Nanobody Design Against UDP-N-acetylglucosamine 2-epimerase

A helix-borne tryptophan, close to a loop running through cysteine, phenylalanine, alanine and glycine, marks this site on UDP-N-acetylglucosamine 2-epimerase from Coriobacteriaceae. All structures and binding effects here are computed estimates that only experiments could confirm.

Target, possibly one domain of the enzyme: MVDSIQDVCFAGDGRLRLLIVVGTRPEIIRLSEVIKKCRRHFDCLLAHTGQNYDYTLNGIFFRDLGLDDPDVYLDCAGDDLGSSIGNIIDRSYKLMAWVKPDALLVLGDTNSCLSAIPAKRLHIPIFHMEAGNRCR

Starting nanobody: DVQLVESGGGVVQPGGSLRLSCVASGYTFSLFIFGWYRQAPGKEREKVAHIDRSGEAFYADSAKGRFTISRDESKNTVYLQMNSLRPEDTAAYYCRAFLKEYREKYWGQGTLVTVSS

A model of the two together, with the target as the first chain:
Amino acid sequence: MVDSIQDVCFAGDGRLRLLIVVGTRPEIIRLSEVIKKCRRHFDCLLAHTGQNYDYTLNGIFFRDLGLDDPDVYLDCAGDDLGSSIGNIIDRSYKLMAWVKPDALLVLGDTNSCLSAIPAKRLHIPIFHMEAGNRCR
Amino acid sequence: DVQLVESGGGVVQPGGSLRLSCVASGYTFSLFIFGWYRQAPGKEREKVAHIDRSGEAFYADSAKGRFTISRDESKNTVYLQMNSLRPEDTAAYYCRAFLKEYREKYWGQGTLVTVSS
């Protein structure tokens, strides 16, 4: 079952509170090993923007990559691109204000990096992963 | 084998106070994130508060300023102190324990709180 934003929390176990935001299959593939490392070393939450209608099918996809499911789906798909962008900004703000991460990690060439806008306003340090740095 | 046993519910007048308790057993107490949830008749279950492993507390808007969640490691017990109770606080109150590492959620049986004159 997918938890609401209000049900999501860090463990509070003394490790750095890291929020990772993803929204597409390519993002998840490119970040999969980073996500696994982050979950081992940090108090980590994974949020999926839900900017595509069929995000529920991504559960099988996560398991095939050896990843746990996201901790929260933000359900950001709207009636058009503008609504979806607005939802990413709004709902990522609400998530970050609620869980209070120490840092945000996003892939810099995606819509998920729109969550950097509220992170900056909340004074949350942002780690941008860049595709060009890891090209094969 | 995780078990949660709530107690402390009852009938109280508006403006009154109650203290709910949740005794946890069957796993290491310090590893749990605990929450209090409530469900009024005909409504969906809603979070009231939660407390993480460091003891930091988080409150739903309906609870802020009136309710306090706490944990006592020595008694393996989580508390919800409810002050300034209103008739809309009438509900079954449930303790939840969450093992984040295993993504496992455990629920108590609930304790009934009735606020009426």
């Amino acid at each position: 079952m997918v938890d609401s934003i209000q049900d999501v929390c860090f463990a509070g176990d003394g490790r750095l509170r890291l929020l990772i935001v993803v929204g597409t299959r390519p993002e998840i593939i490119r970040l999969s090993e980073v996500i696994k490392k982050c979950r081992r070393h940090f108090d980590c939450l994974l949020a999926h923007t839900g900017q595509n209608y069929d995000y529920t099918l991504n559960g099988i996809f996560f398991r095939d990559l050896g990843l746990d499911d996201p901790d929260v789906y933000l359900d950001c798909a709207g009636d058009d691109l503008g609504s979806s962008i607005g939802n990413i900004i709004d709902r990522s703000y609400k998530l970050m204000a609620w869980v209070k991460p120490d840092a945000l990690l996003v892939l810099g060439d995606t819509n998920s990096c729109l969550s950097a806008i509220p992170a900056k306003r909340l004074h949350i340090p942002i780690f941008h992963m860049e595709a060009g740095n890891r090209c094969r | 084998d995780v078990q949660l046993v709530e107690s402390g519910g009852g009938v109280v007048q508006p403006g009154g106070s109650l203290r709910l308790s949740c005794v946890a057993s069957g796993y290491t107490f310090s590893l749990f994130i605990f929450g209090w949830y409530r469900q009024a008749p005909g409504k969906e279950r809603e979070k009231v508060a939660h407390i993480d492993r460091s003891g930091e507390a988080f409150y739903a808007d309906s609870a802020k300023g009136r309710f306090t969640i706490s944990r006592d490691e020595s008694k393996n017990t989580v508390y919800l102190q409810m002050n300034s109770l209103r008739p809309e606080d009438t509900a079954a109150y449930y303790c939840r324990a969450f093992l984040k590492e295993y993504r496992e959620k455990y629920w108590g049986q609930g304790t009934l709180v009735t606020v009426s004159s």

Numbering is sequential along each chain, without an antibody numbering scheme. The binder's CDR1 and CDR2 meet the target's C9–D13 loop, and CDR2 also reaches target R17 and W98. CDR3 extends toward target L45 and D68–D71, while the framework hydrogen-bonds to target Q6 and D7. Each trial makes one binder mutation in the reference, the best design so far.

Trial 1. Problem: What does S54N do in CDR2? Solution: Predicted binding is reduced. Binder S54 forms a backbone-to-backbone hydrogen bond with target G12. Asparagine keeps it, adds another to that backbone and packs against target G12 and D13. These extra contacts do not explain the loss, though a larger residue may sit uneasily so near the loop.

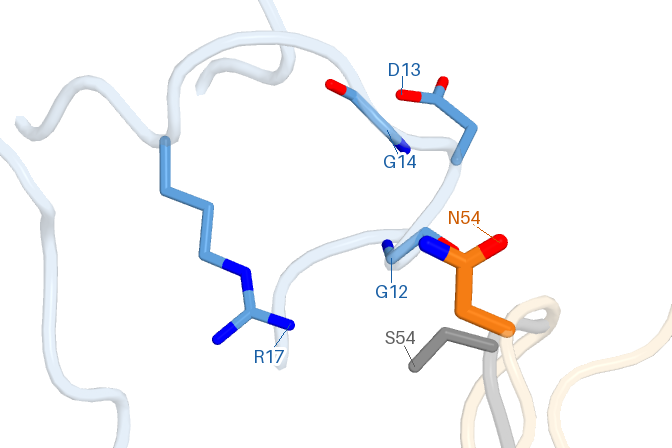
S54N near target G12, D13 and R17, with the old side chain gray, the new one orange and target residues blue. The close-ups each come from a single predicted structure, whose polar contacts are dashed; the text goes by what most predictions agree on, which may be fewer bonds.

Trial 2. Problem: How does the neighboring CDR2 mutation R53Q fare? Solution: It is predicted to be neutral, and the reference stays. Glutamine gives up the salt bridge and packing with target D13 but retains the backbone hydrogen bond and packing with target A11. The positive charge therefore seems dispensable.

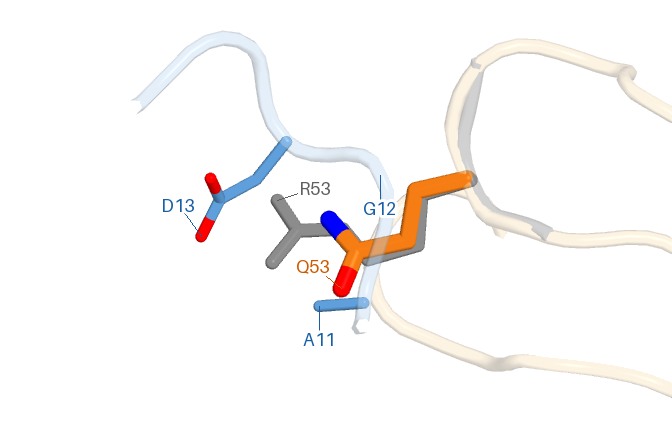
R53Q beside target A11, G12 and D13.

Trial 3. Problem: What follows from adding a hydroxyl in CDR2 with F58Y? Solution: The modelled interface deteriorates. Phenylalanine packs against target W98, whereas tyrosine only grazes target R17, W98, V99 and K100. The binder's own K100 also loses its packing on target L45. The hydroxyl may push the ring out of a snug fit.

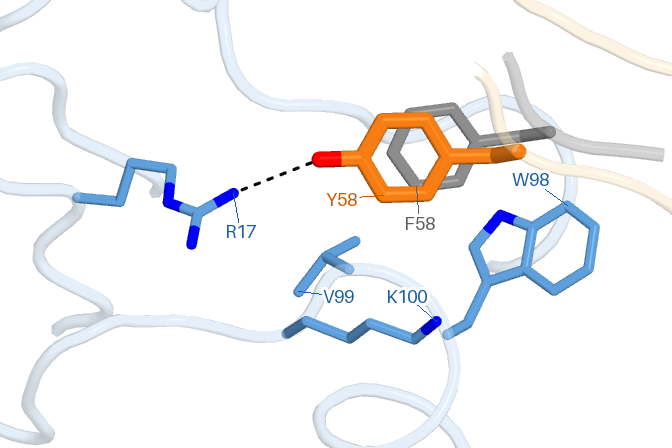
F58Y with target R17, W98, V99 and K100.

Trial 4. Problem: What happens when E56W replaces a CDR2 acid with an aromatic ring? Solution: Predicted affinity decreases. The salt bridge to target R17 disappears, and tryptophan finds no lasting contact. Binder S54 gains a hydrogen bond to the target G12 backbone, apparently too little to replace the charge pair.

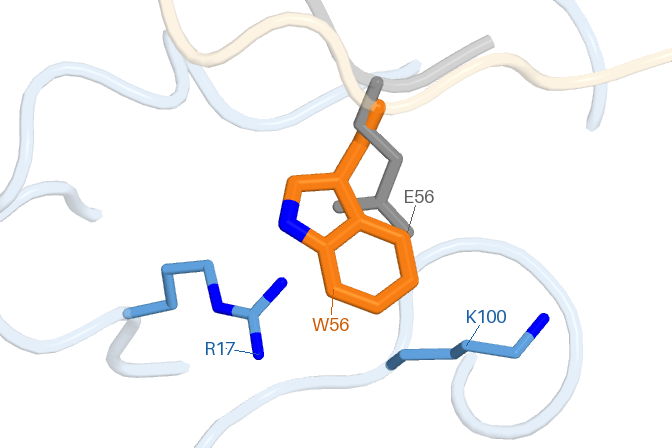
E56W near target R17 and K100.

Trial 5. Problem: What is the effect of shortening a CDR3 acid with E101D? Solution: Predicted binding is essentially unchanged, so the mutation is not kept. Glutamate has no steady target contact in this reference, and aspartate merely brushes target R15. Binder D52 picks up packing on target A11 without evident benefit.

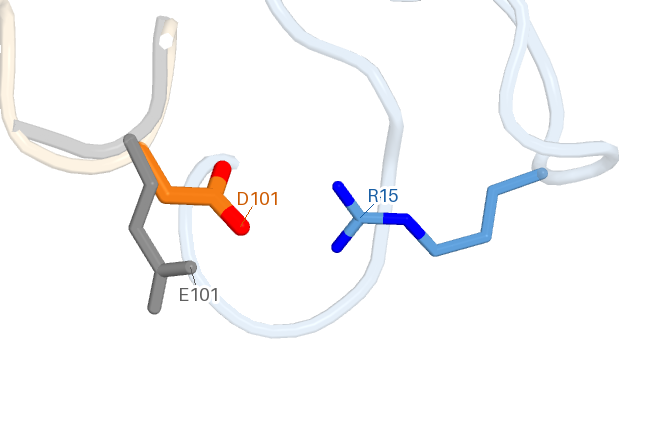
E101D and target R15.

Trial 6. Problem: How does D52T, in CDR2, compare with the reference? Solution: It is predicted to be strongly deleterious. Threonine packs on target G12 just as aspartate does. Elsewhere, binder S54 gains a hydrogen bond to that glycine's backbone, and binder E101 comes near the like charge of target D13. That repulsion may contribute, but the contacts hardly explain so large a loss.

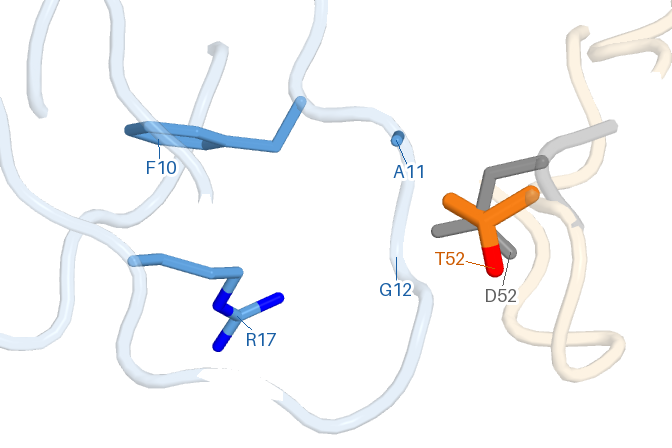
D52T beside target F10, A11, G12 and R17.

Trial 7. Problem: What about lengthening the same side chain with D52E? Solution: The modelled interface deteriorates sharply. Glutamate packs on target A11 as well as G12 and forms a salt bridge with target R17, and binder S54, R96 and R103 gain contacts too. However, binder H50 loses its packing on target W98, and binder K100 on target L45. The new arrangement may come at the expense of hydrophobic fit.

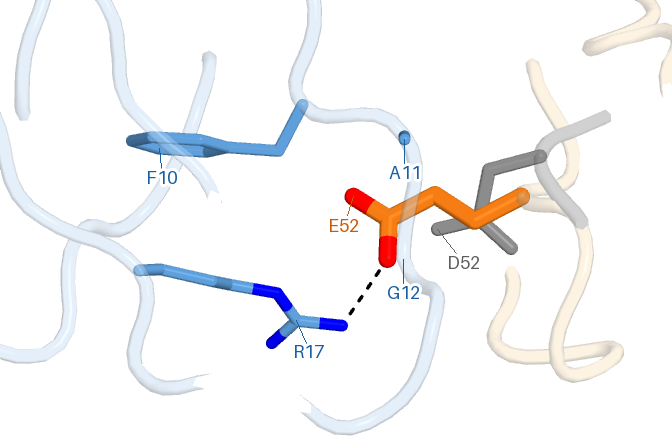
D52E beside target F10, A11, G12 and R17.

Trial 8. Problem: What does one added methyl group do in S54T? Solution: Predicted affinity decreases greatly. The complex can no longer be modelled with confidence, so threonine's contacts are unknown. Together with S54N, this suggests that the backbone pairing with target G12 leaves little room for anything larger than serine.

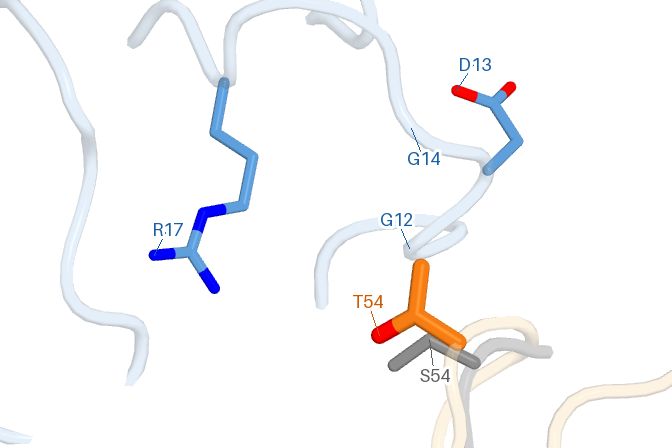
S54T near target G12, D13, G14 and R17.

Trial 9. Problem: How does CDR2 respond to R53T? Solution: Predicted binding is greatly reduced, and no reliable binding geometry emerges. Since glutamine is tolerated, lost charge is an unlikely cause. A short side chain branching next to the backbone may disturb the hydrogen bond and packing with target A11.

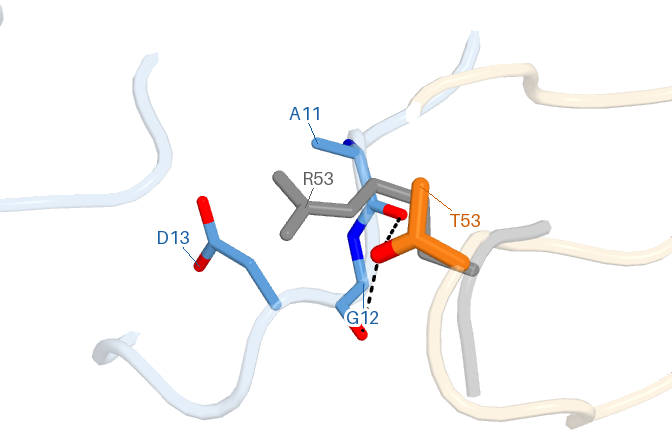
R53T with target A11, G12 and D13.

Trial 10. Problem: What comes of Y102E in CDR3? Solution: The modelled interface improves, and this design becomes the reference. Neither tyrosine nor glutamate holds a target contact, but the adjacent binder E101 now forms a salt bridge with target R15. The benefit is probably indirect, perhaps through a change in how CDR3 sits.

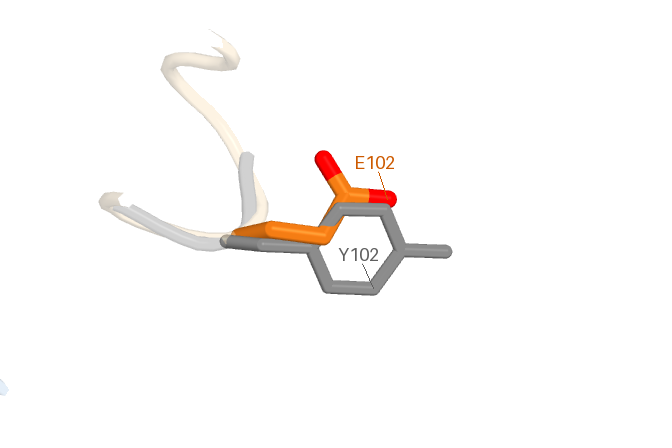
Y102E, with no target residue close enough to be drawn.

Trial 11. Problem: What does an aromatic ring do in CDR2 with R53Y? Solution: The mutation is predicted to be very harmful. Arginine lies along target A11 and D13, but with tyrosine the binder's placement becomes uncertain. A rigid ring may be unable to follow the loop as flexible arginine and glutamine can.

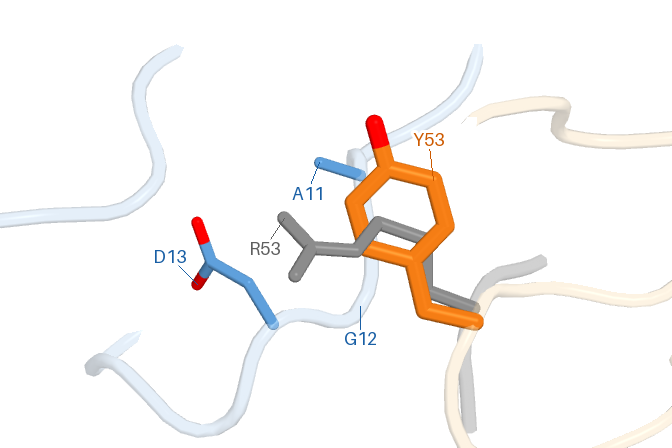
R53Y next to target A11, G12 and D13.

Trial 12. Problem: And the larger ring of R53W? Solution: Predicted affinity again decreases steeply, with no dependable model of the complex. Taken together, the variants at this position suggest that the surface around target A11 suits a long, flexible side chain, charged or not.

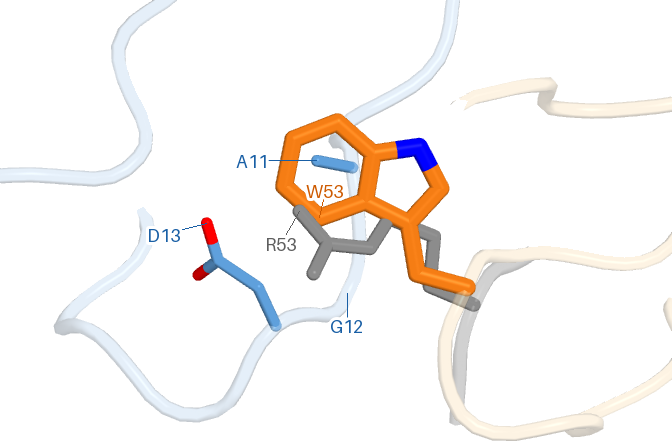
R53W next to target A11, G12 and D13.

Trial 13. Problem: How does F98H, in the binder's CDR3, turn out? Solution: Predicted binding is much reduced. Neither ring makes steady contact with the target, yet binder F58 loses its packing on target W98, and binder K100 loses a salt bridge it makes with target D43 in the reference. Phenylalanine may support the binding loops from within, a job the more polar histidine would do poorly.

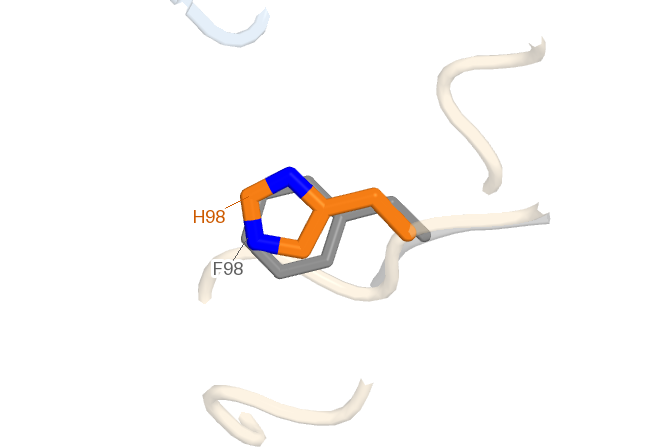
F98H, with no target residue near enough to be shown.

Trial 14. Problem: What is the result of R96L at the base of CDR3? Solution: It is predicted to be beneficial and joins Y102E in the reference. Arginine only grazes target D7, and leucine has no steady target contact, so the contacts leave the gain unexplained. Leucine may pack better within the nanobody.

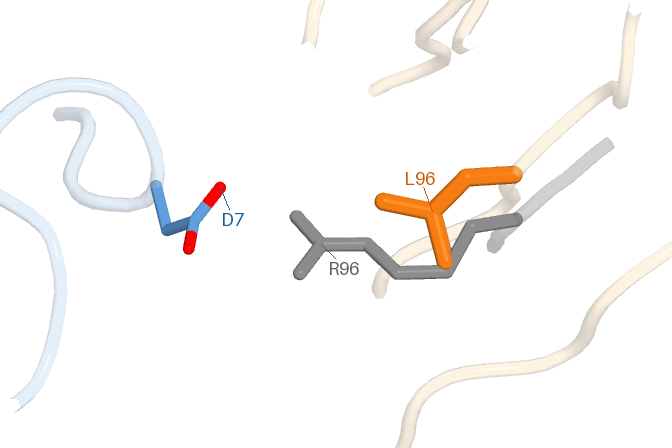
R96L and target D7.

Trial 15. Problem: What happens on enlarging a CDR2 ring with F58W? Solution: Predicted affinity decreases. In this reference, phenylalanine packs against both W98 and K100 of the target, while tryptophan keeps only W98. As with tyrosine, the bigger side chain seems to fit this patch less well.

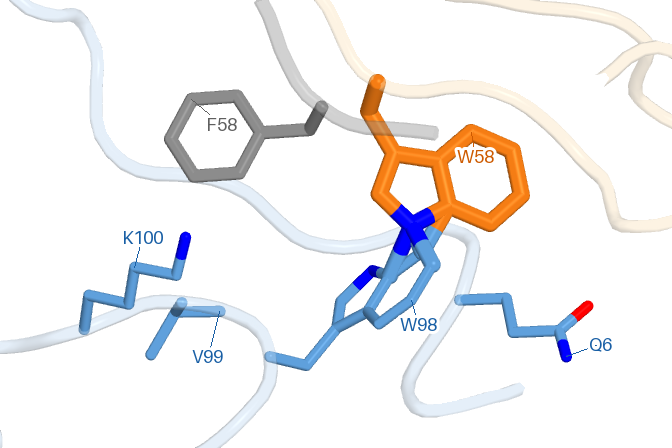
F58W with target W98, V99 and K100.

Trial 16. Problem: How does the CDR2 mutation D52L fare? Solution: Predicted binding is improved, giving a new reference with Y102E+R96L+D52L. Aspartate packs only on target G12, whereas leucine covers target C9, A11 and G12. This largely nonpolar stretch plausibly favors a hydrocarbon side chain with some reach, which neither short, polar threonine nor charged glutamate supplied in earlier trials.

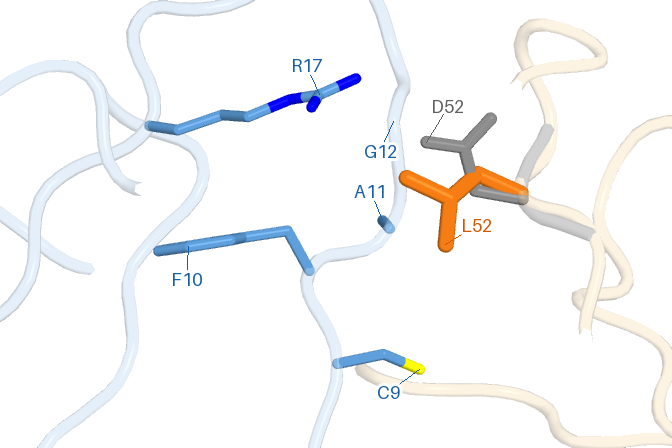
D52L beside target C9, F10, A11, G12 and R17.

Trial 17. Problem: What does trimming a CDR1 side chain with I33V do? Solution: It is predicted to be harmless but brings no gain, so isoleucine stays. Valine keeps the packing on target A11 and loses that on target C9. Binder H50 and L52 also touch C9 in the reference, which may make the loss affordable.

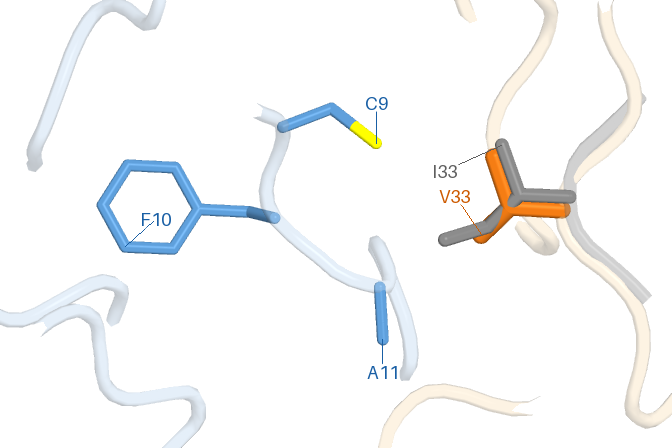
I33V with target C9, F10 and A11.

Trial 18. Problem: What is the effect of K105Y, late in CDR3? Solution: The modelled interface deteriorates. Neither lysine nor tyrosine touches the target steadily, so the contacts offer no explanation. An effect on loop shape or overall charge is possible.

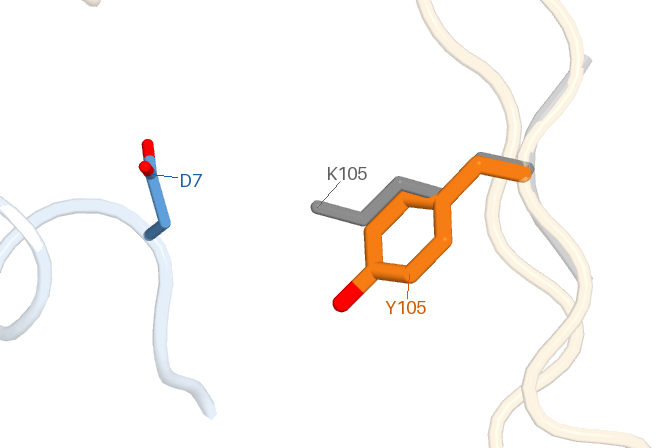
K105Y and target D7.

The best design carries D52L+R96L+Y102E. Its predicted binding is greatly improved over the start, and its interface is modelled with confidence.

Final nanobody: DVQLVESGGGVVQPGGSLRLSCVASGYTFSLFIFGWYRQAPGKEREKVAHILRSGEAFYADSAKGRFTISRDESKNTVYLQMNSLRPEDTAAYYCLAFLKEEREKYWGQGTLVTVSS

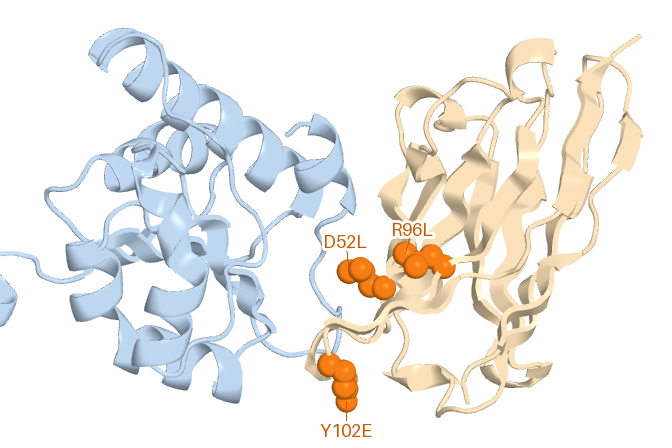
The final complex, with the target pale blue, the binder pale orange and side chains that differ from the start as orange spheres.

The predictions favor a binder that covers target C9, A11 and G12 with aliphatic side chains: leucine at binder position 52 and isoleucine or valine at 33. Binder positions 53 and 54 pair with that loop's backbone and do best with flexible arginine or glutamine at 53 and small serine at 54. Phenylalanine at 58 suits target W98, and binder E56 and E101 supply acids for target R17 and R15. Binder Y37, K47, H50, K100 and R103 also carry the modelled interface, though none was varied.

Away from direct contact, the predictions favor binder L96, F98, E102 and K105. They argue against threonine at binder positions 52 to 54, glutamate at 52, asparagine at 54, aromatic rings at 53 or 56, and larger side chains at 58. Extra hydrogen bonds or salt bridges alone do not ensure better predicted binding.